# Shaping a minibinder against DprA-like DNA processing chain A

A proline set within a helix marks this site on DprA-like DNA processing chain A, with a tyrosine to one side and a histidine and an arginine to the other. The binder is a 70-residue helical miniprotein. All structures and outcomes here are computed predictions, untested by experiment.

Target sequence: MRRVLITGSRVWKDRSLVWHALGIELQRSPNGLTVVHGACPYGGADDIADRWAWGMRQEGHNVVPEPHRADWESYGKAAGPIRNQLMVDLGADVCLAFPLGVSRGTRHCMAAAEKAGIPVINFGDRS

Starting binder: DEAEREIEQVLKGLSKIPMDGSKPFLLGFFADLEDPDSPIAKIYRRLAEAIKNGEVKTYEELAALYRRLR

The two are predicted to dock like this:
């Protein structure tokens, strides 16, 4: 199965852009698509991608959501970056990124993916 | 003491991360969240450098170095 890693701002609002990017990846995935994301409890790109994946699965597409929740109890403020690195270490075929402004957590995940040799497509830094 | 607890949580999480470039990358990220001149930021950078230059090769060696620095 093709693995797509989603990273993005928890305040990302443009769901059409997230859906479009994921639709392209689904078209390129004859053996199915796994949607890997950080399961941010506050919404944003993770939530949009998760809802898309469940919706596509309910429509009969071979799409599997793979949420990775940060362990705030164990790692405190380090939980997000540690979770991002663990997701990257599991591997992905592509990373779709949706940063807004500084977005330190999103940009950490993007840089980690780049270091791992995962192509990163940035949808957020548009003029 | 709060700072020490915070660093210990970071180190605990790092035990799950490979000793390669991923650990020093994360330590650098955490250092950048602190005041550049703070003792905490200096500890994170010192630990990252120790990994990069081969001074420490295992998590246990990294933890031991932290205990010396604190």
């Amino acid at each position: 199965m093709r693995r797509v890693l989603i990273t993005g701002s928890r305040v990302w609002k443009d769901r059409s852009l997230v859906w479009h990017a994921l639709g392209i990846e689904l078209q390129r995935s004859p053996n199915g698509l796994t949607v890997v994301h950080g399961a941010c409890p506050y919404g944003g790109a993770d939530d949009i991608a998760d809802r898309w994946a469940w919706g596509m699965r309910q429509e009969g597409h071979n799409v599997v959501p793979e949420p990775h929740r940060a362990d705030w109890e164990s790692y405190g403020k380090a939980a997000g970056p540690i979770r991002n690195q663990l997701m990257v270490d599991l591997g992905a075929d592509v990373c779709l990124a949706f940063p807004l402004g500084v977005s330190r957590g999103t940009r950490h995940c993007m840089a980690a993916a780049e270091k791992a040799g995962i192509p990163v497509i940035n949808f957020g830094d548009r003029s | 003491d709060e700072a020490e607890r915070e660093i210990e949580q970071v180190l605990k999480g790092l035990s799950k991360i490979p000793m390669d470039g991923s650990k020093p990358f994360l330590l650098g990220f955490f250092a950048d969240l602190e005041d550049p001149d703070s003792p905490i930021a200096k500890i994170y950078r010192r630990l990252a450098e120790a990994i990069k230059n081969g001074e420490v090769k295992t998590y246990e060696e990294l933890a031991a170095l932290y205990r010396r620095l604190r």

At the start, binder helix 1 lies against target Y75 and K77, while helix 2 covers target P81, Q85, R104 and H108. Residues belong to the binder unless marked as the target's. Each candidate is made from, and compared with, the parent: the best design so far.

## The surface around target P81 and I82

What does V10→A do in helix 1? Predicted binding is stronger, and this candidate becomes the parent. Both side chains only graze target A78 and I82, but F30 gains a contact with target I82. The smaller alanine may let the neighbouring ring settle closer.

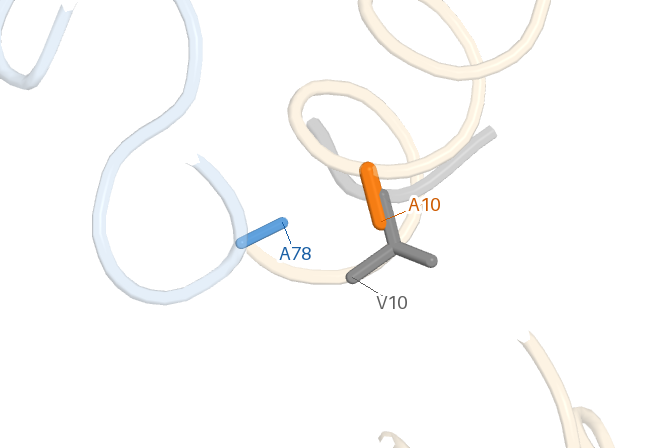
V10→A beside target A78, with the old side chain gray, the new one orange and the target's residues blue. Throughout, dashed lines are the polar contacts of just the one model drawn; the discussion ignores those that don't recur across predictions.

How does G13→S/L14→H/F25→H/L33→F fare? It ranks far lower and is dropped. In the parent, G13 and L14 skim target I82, F25 covers target H108 and its neighbours, and L33 meets target R104. The candidate cannot be placed reliably, so its contacts are unknown.

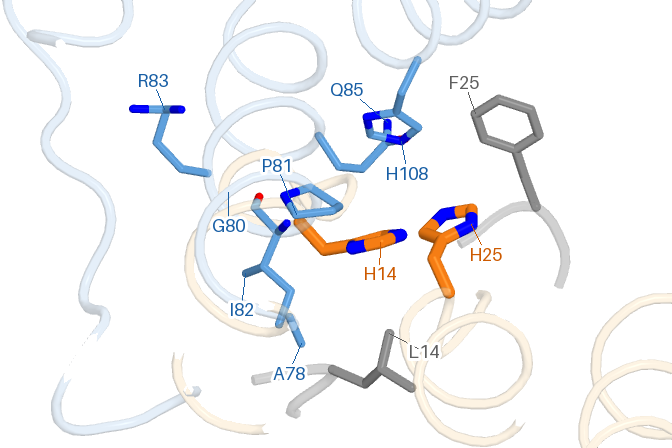
F25→H and L14→H laid onto the parent's pose, near target P81, I82, Q85 and H108.

What follows from I17→F/L33→M? The pair is predicted to improve binding and is kept. Loop residue 17 retains target Q85 and L86 and now reaches target I82, plausibly because the ring spans more nonpolar surface. Residue 33 shifts from target R104 to P81, while L26 loses target H108. Neither substitution can take sole credit.

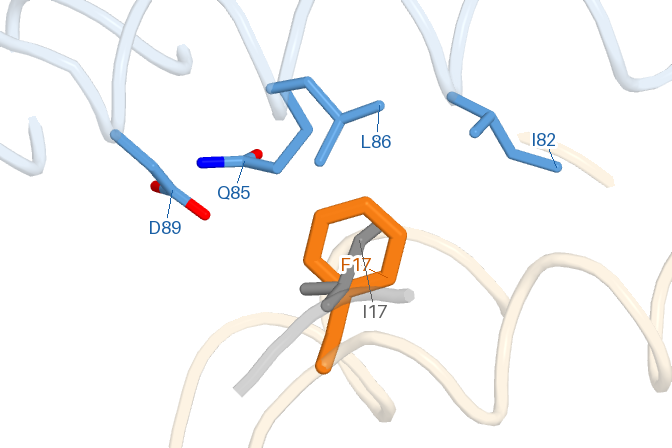
I17→F among target I82, Q85, L86 and D89.

Where does F17→I/L26→F/M33→S/E60→S rank? Far lower, so the parent stays. It alters side chains that cover target P81, I82, Q85 and L86, along with E60 in helix 4, which has no steady contact. Disrupted packing is a reasonable guess, but no dependable pose emerges to support it.

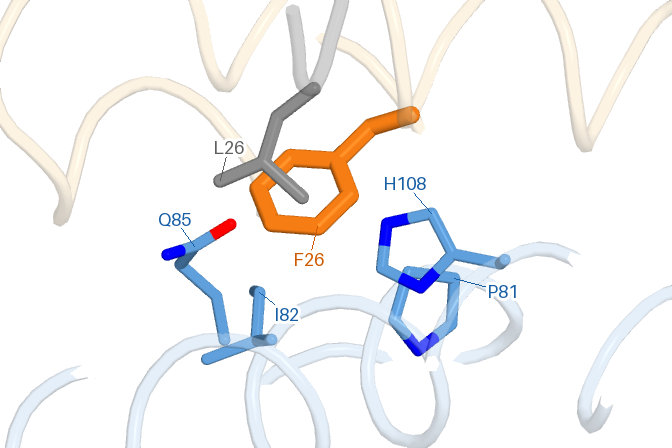
L26→F near target P81, I82, Q85 and H108.

## Target R104 and H108, and the helix 1 flank

What happens with F29→Y alone? Predicted binding is much weaker, and the parent keeps phenylalanine. Either ring, projecting from helix 2, rests on target P81 and H108, and tyrosine adds a hydrogen bond to the backbone of target R104. These contacts do not explain the loss.

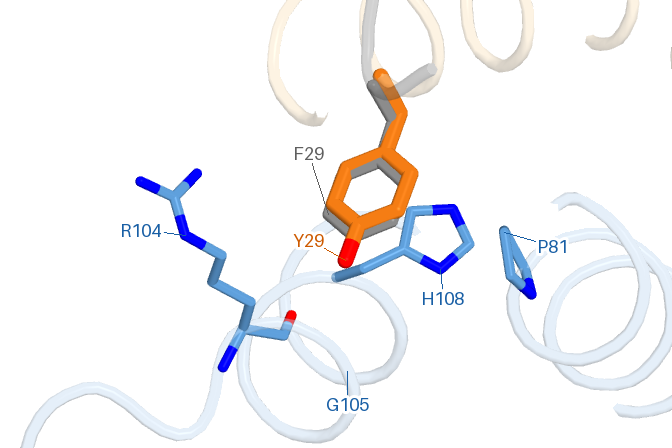
F29→Y beside target P81, R104, G105 and H108.

And the combination F25→D/F29→Y? Its predicted effect is strongly negative, and it is discarded. Residue 25 gives up its packing against target H108, A111, A112 and K115, while Y29 touches target P81, R104 and H108. K23 replaces S22 against target Q85 and forms a salt bridge with target D89. Since F29→Y alone also ranks far lower, the aspartate cannot be singled out.

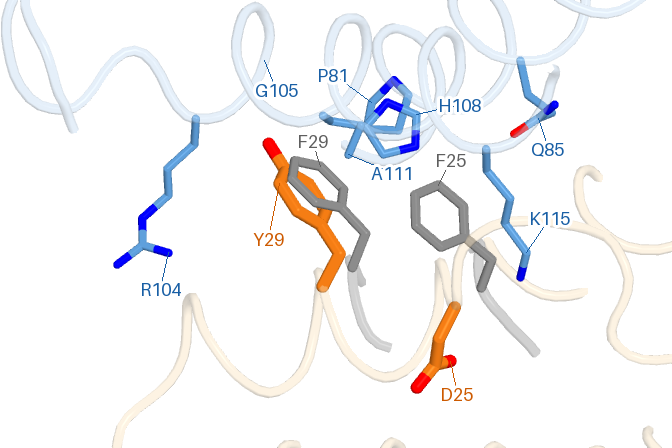
F29→Y and F25→D with target P81, R104, H108 and K115.

How does E6→D/K12→I/L14→H/F29→D compare? It is predicted to impair binding severely, yields no trustworthy pose and is set aside. Shortening E6 could strain its salt bridge with target K77, and D29 offers a charge where a ring covered target P81 and H108. Neither possibility is tested separately.

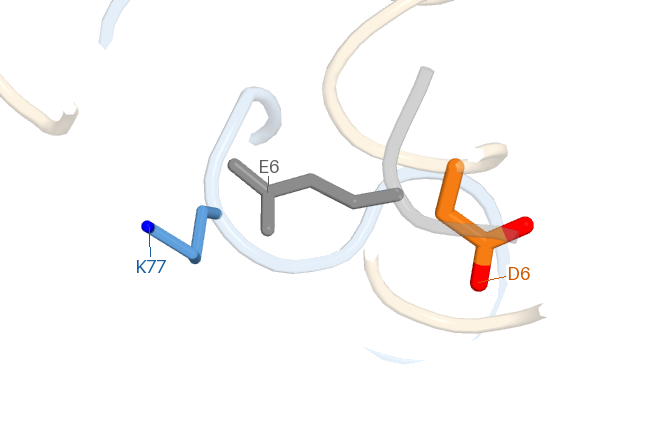
E6→D laid onto the parent's pose beside target K77.

What is the effect of D32→S in helix 2? It is predicted to be harmful, so aspartate stays. Both residues make a backbone hydrogen bond to target R104, leaving the difference unexplained by direct contacts. A negative charge near that arginine may be useful.

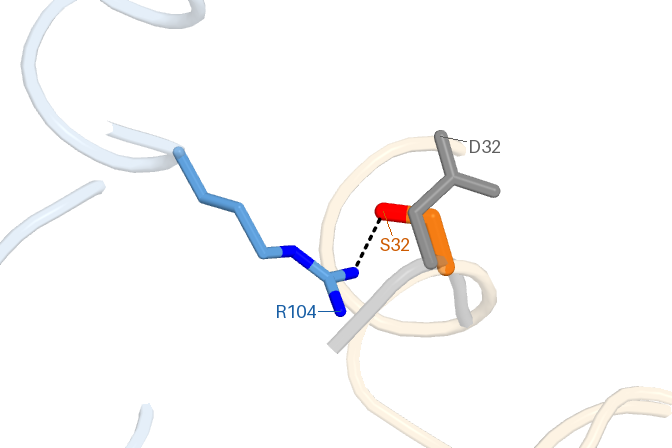
D32→S next to target R104.

What comes of K12→A/G13→R/K16→S/F30→Y? Predicted binding is far weaker, and the parent stands. The long lysines that lay against target Y75 are shortened, a bulky arginine replaces a glycine close to target Y75 and I82, and a hydroxyl joins the ring facing target A78, P81 and I82. Any of these might matter, but there is no reliable pose to inspect.

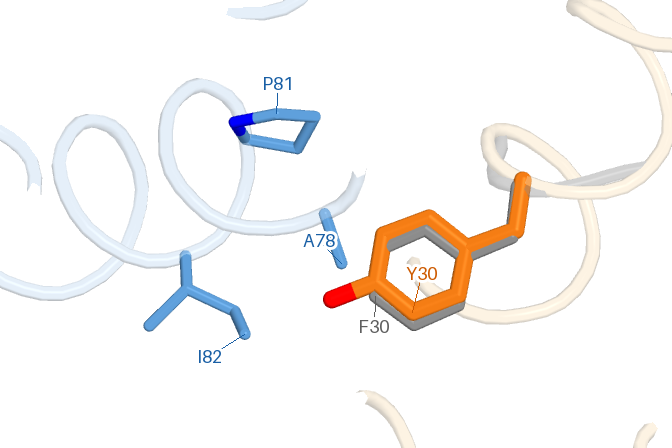
F30→Y laid onto the parent's pose near target A78, P81 and I82.

Does E8→R change anything? It is predicted to be harmless, ranking about level, and is not adopted. Neither side chain at this helix 1 position steadily touches the target, which may be why reversing the charge is tolerated. Elsewhere, S22 loses its contact with target Q85.

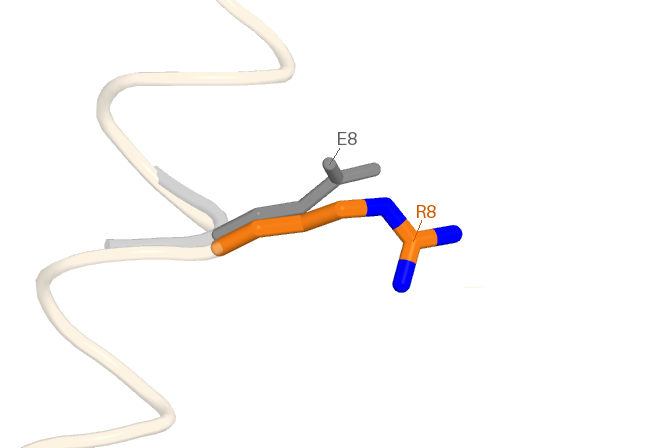
E8→R, with no target residue close enough to draw.

How does K16→L/F29→Y/Y59→H perform? It ranks higher and becomes the parent. Leucine takes over lysine's contact with target Y75, offering the ring a wholly nonpolar partner. Y29 keeps target P81 and H108, adds packing against target R104 and hydrogen-bonds to that residue's backbone. Position 59 has no steady contact before or after. Because F29→Y alone ranks far lower, one or both companions apparently change the balance.

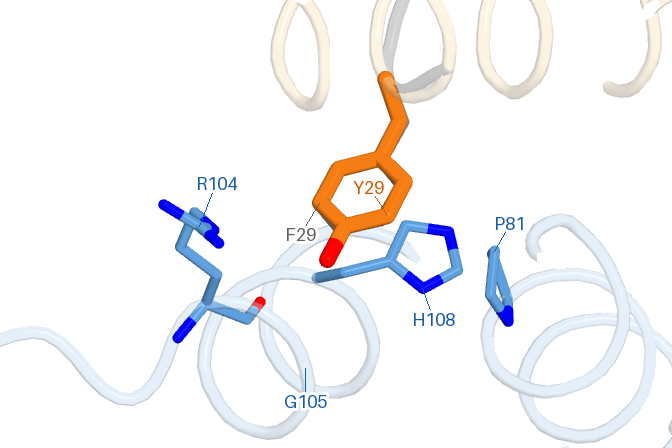
F29→Y among target P81, R104, G105 and H108.

## The edges at target Y75 and K115

What does Q9→Y/A10→V/K12→T/G21→D bring? The predicted effect is strongly negative, and nothing is kept. Q9 and K12 both lie against target Y75 in the parent, and G21 brushes target K115. Restoring valine undoes an earlier gain and may contribute, though the candidate has no credible pose to show how.

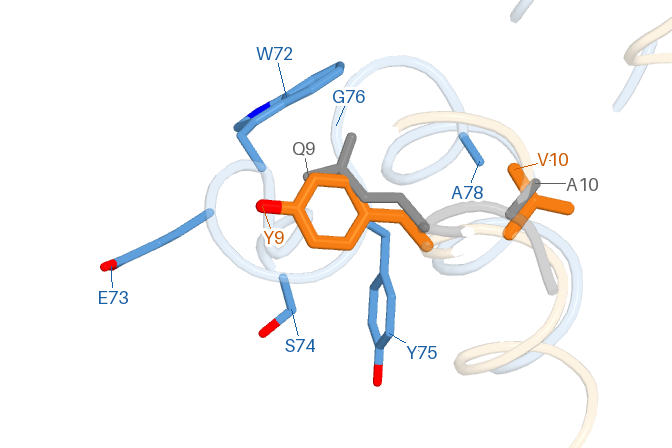
Q9→Y and A10→V laid onto the parent's pose near target W72, Y75 and A78.

What about E8→R/D20→N/F25→D/G28→R? The set is predicted to be helpful and is carried forward. Residue 25 trades broad packing on target H108, A111, A112 and K115 for a salt bridge with target K115, a natural partner for a carboxylate. The other positions make no steady contact. The bridge may contribute, but it is absent in F25→D/F29→Y, so it seems to depend on the surrounding sequence.

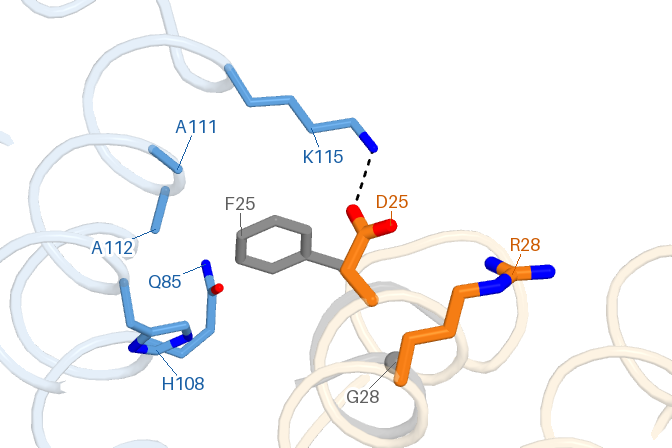
F25→D and G28→R near target H108, A111, A112 and K115.

Where does Q9→F/L16→Y/L26→T/D32→Y land? Far below the parent, which is retained. It brings rings to positions facing target Y75, shortens the leucine lying on target P81 and Q85, and removes the negative charge near target R104. With its placement uncertain, crowding, lost packing and lost charge all remain possible causes.

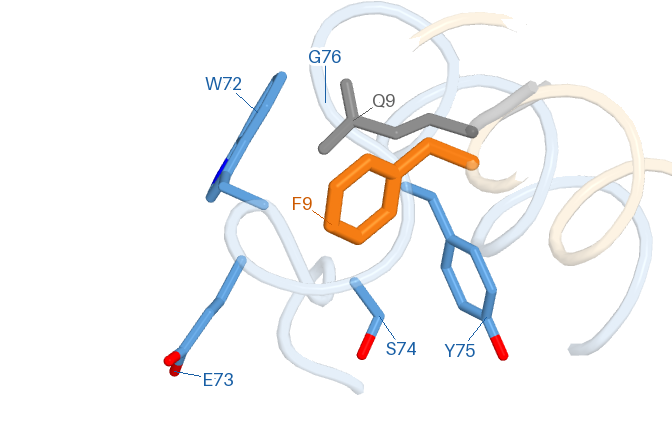
Q9→F laid onto the parent's pose near target W72, S74 and Y75.

## The binder's loop and the polar rim

What does F17→A do by itself? Predicted binding is much weaker, so phenylalanine remains. No convincing pose is found, and a methyl group could hardly span target I82, Q85 and L86 as the ring does. This single substitution suggests that F17 is an anchor.

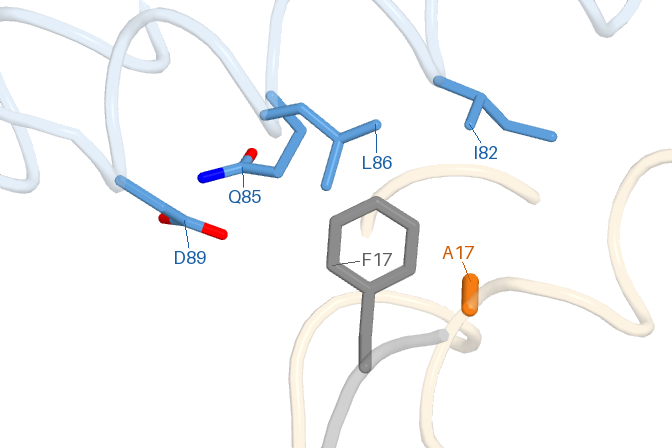
F17→A facing target I82, Q85, L86 and D89.

How does N20→D/I40→K rank? About the same, and the parent is unchanged. Loop position 20 still makes no steady contact. In helix 3, K40 brings a positive charge close to target K77, where isoleucine had no lasting contact, yet the pair shows no clear net cost.

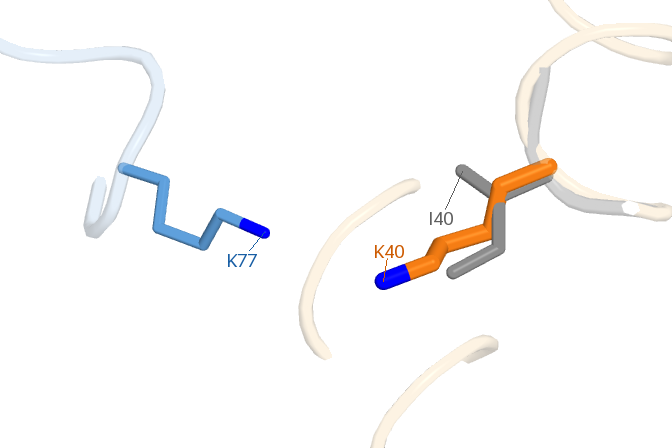
I40→K near target K77.

What results from S22→A/D25→N? The predicted effect is roughly neutral, and the pair is not adopted. Alanine meets target Q85 as serine did. Asparagine loses the salt bridge but still rests against target K115, and F30 loses target I82. The bridge therefore seems dispensable in this setting.

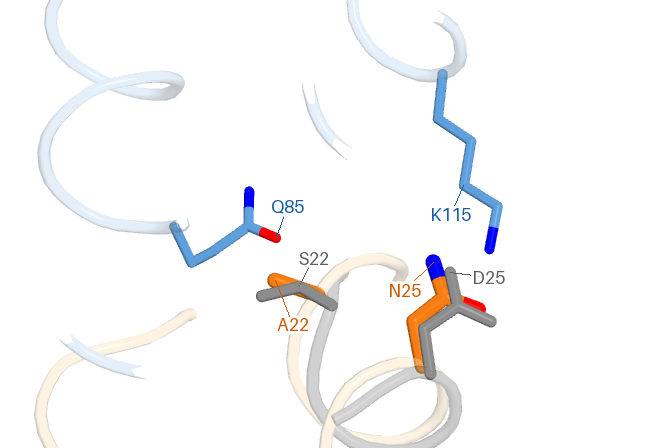
D25→N and S22→A with target Q85 and K115.

## The whole interface

The best design is the one produced by E8→R/D20→N/F25→D/G28R's round of substitutions, which also inherits V10→A, I17→F/L33→M and K16→L/F29→Y/Y59→H. It ranks far higher than the start, and its interface is predicted with confidence.

Final binder: DEAEREIRQALKGLSLFPMNGSKPDLLRYFADMEDPDSPIAKIYRRLAEAIKNGEVKTHEELAALYRRLR

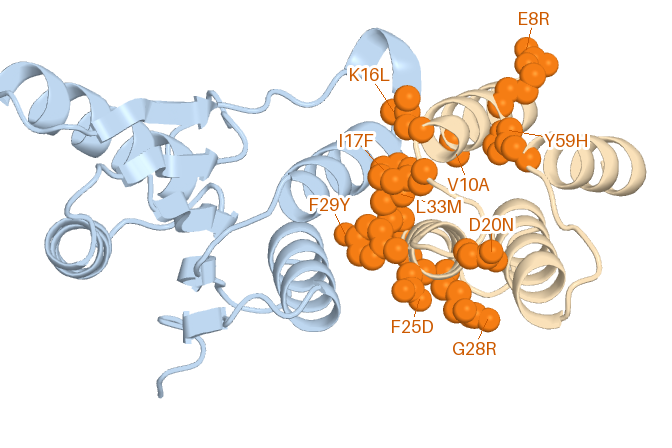
The final complex, with the target pale blue, the binder pale orange and side chains that differ from the start as orange spheres.

The predictions favor a nonpolar centre: a large ring at 17 over target I82, Q85 and L86, leucine at 26 against target P81 and Q85, and phenylalanine at 30 on target A78, P81 and I82. Nearby, alanine suits position 10 better than valine. Single substitutions support the choices at 10 and 17, whereas 26 and 30 change only in groups. Position 29 presents an aromatic ring to target P81 and H108, with tyrosine favored only in combination with other substitutions.

Around this centre, the favored design lays Q9, K12 and L16 against target Y75 and answers the target's positive charges with acids: E6 and E34 at target K77, D32 near target R104, and D25 at target K115, where asparagine is also tolerated alongside A22. The predictions argue against cutting F17 down to alanine, exchanging D32 for serine, or assuming that an added hydrogen bond is a gain. They also suggest caution in replacing several packing residues at once.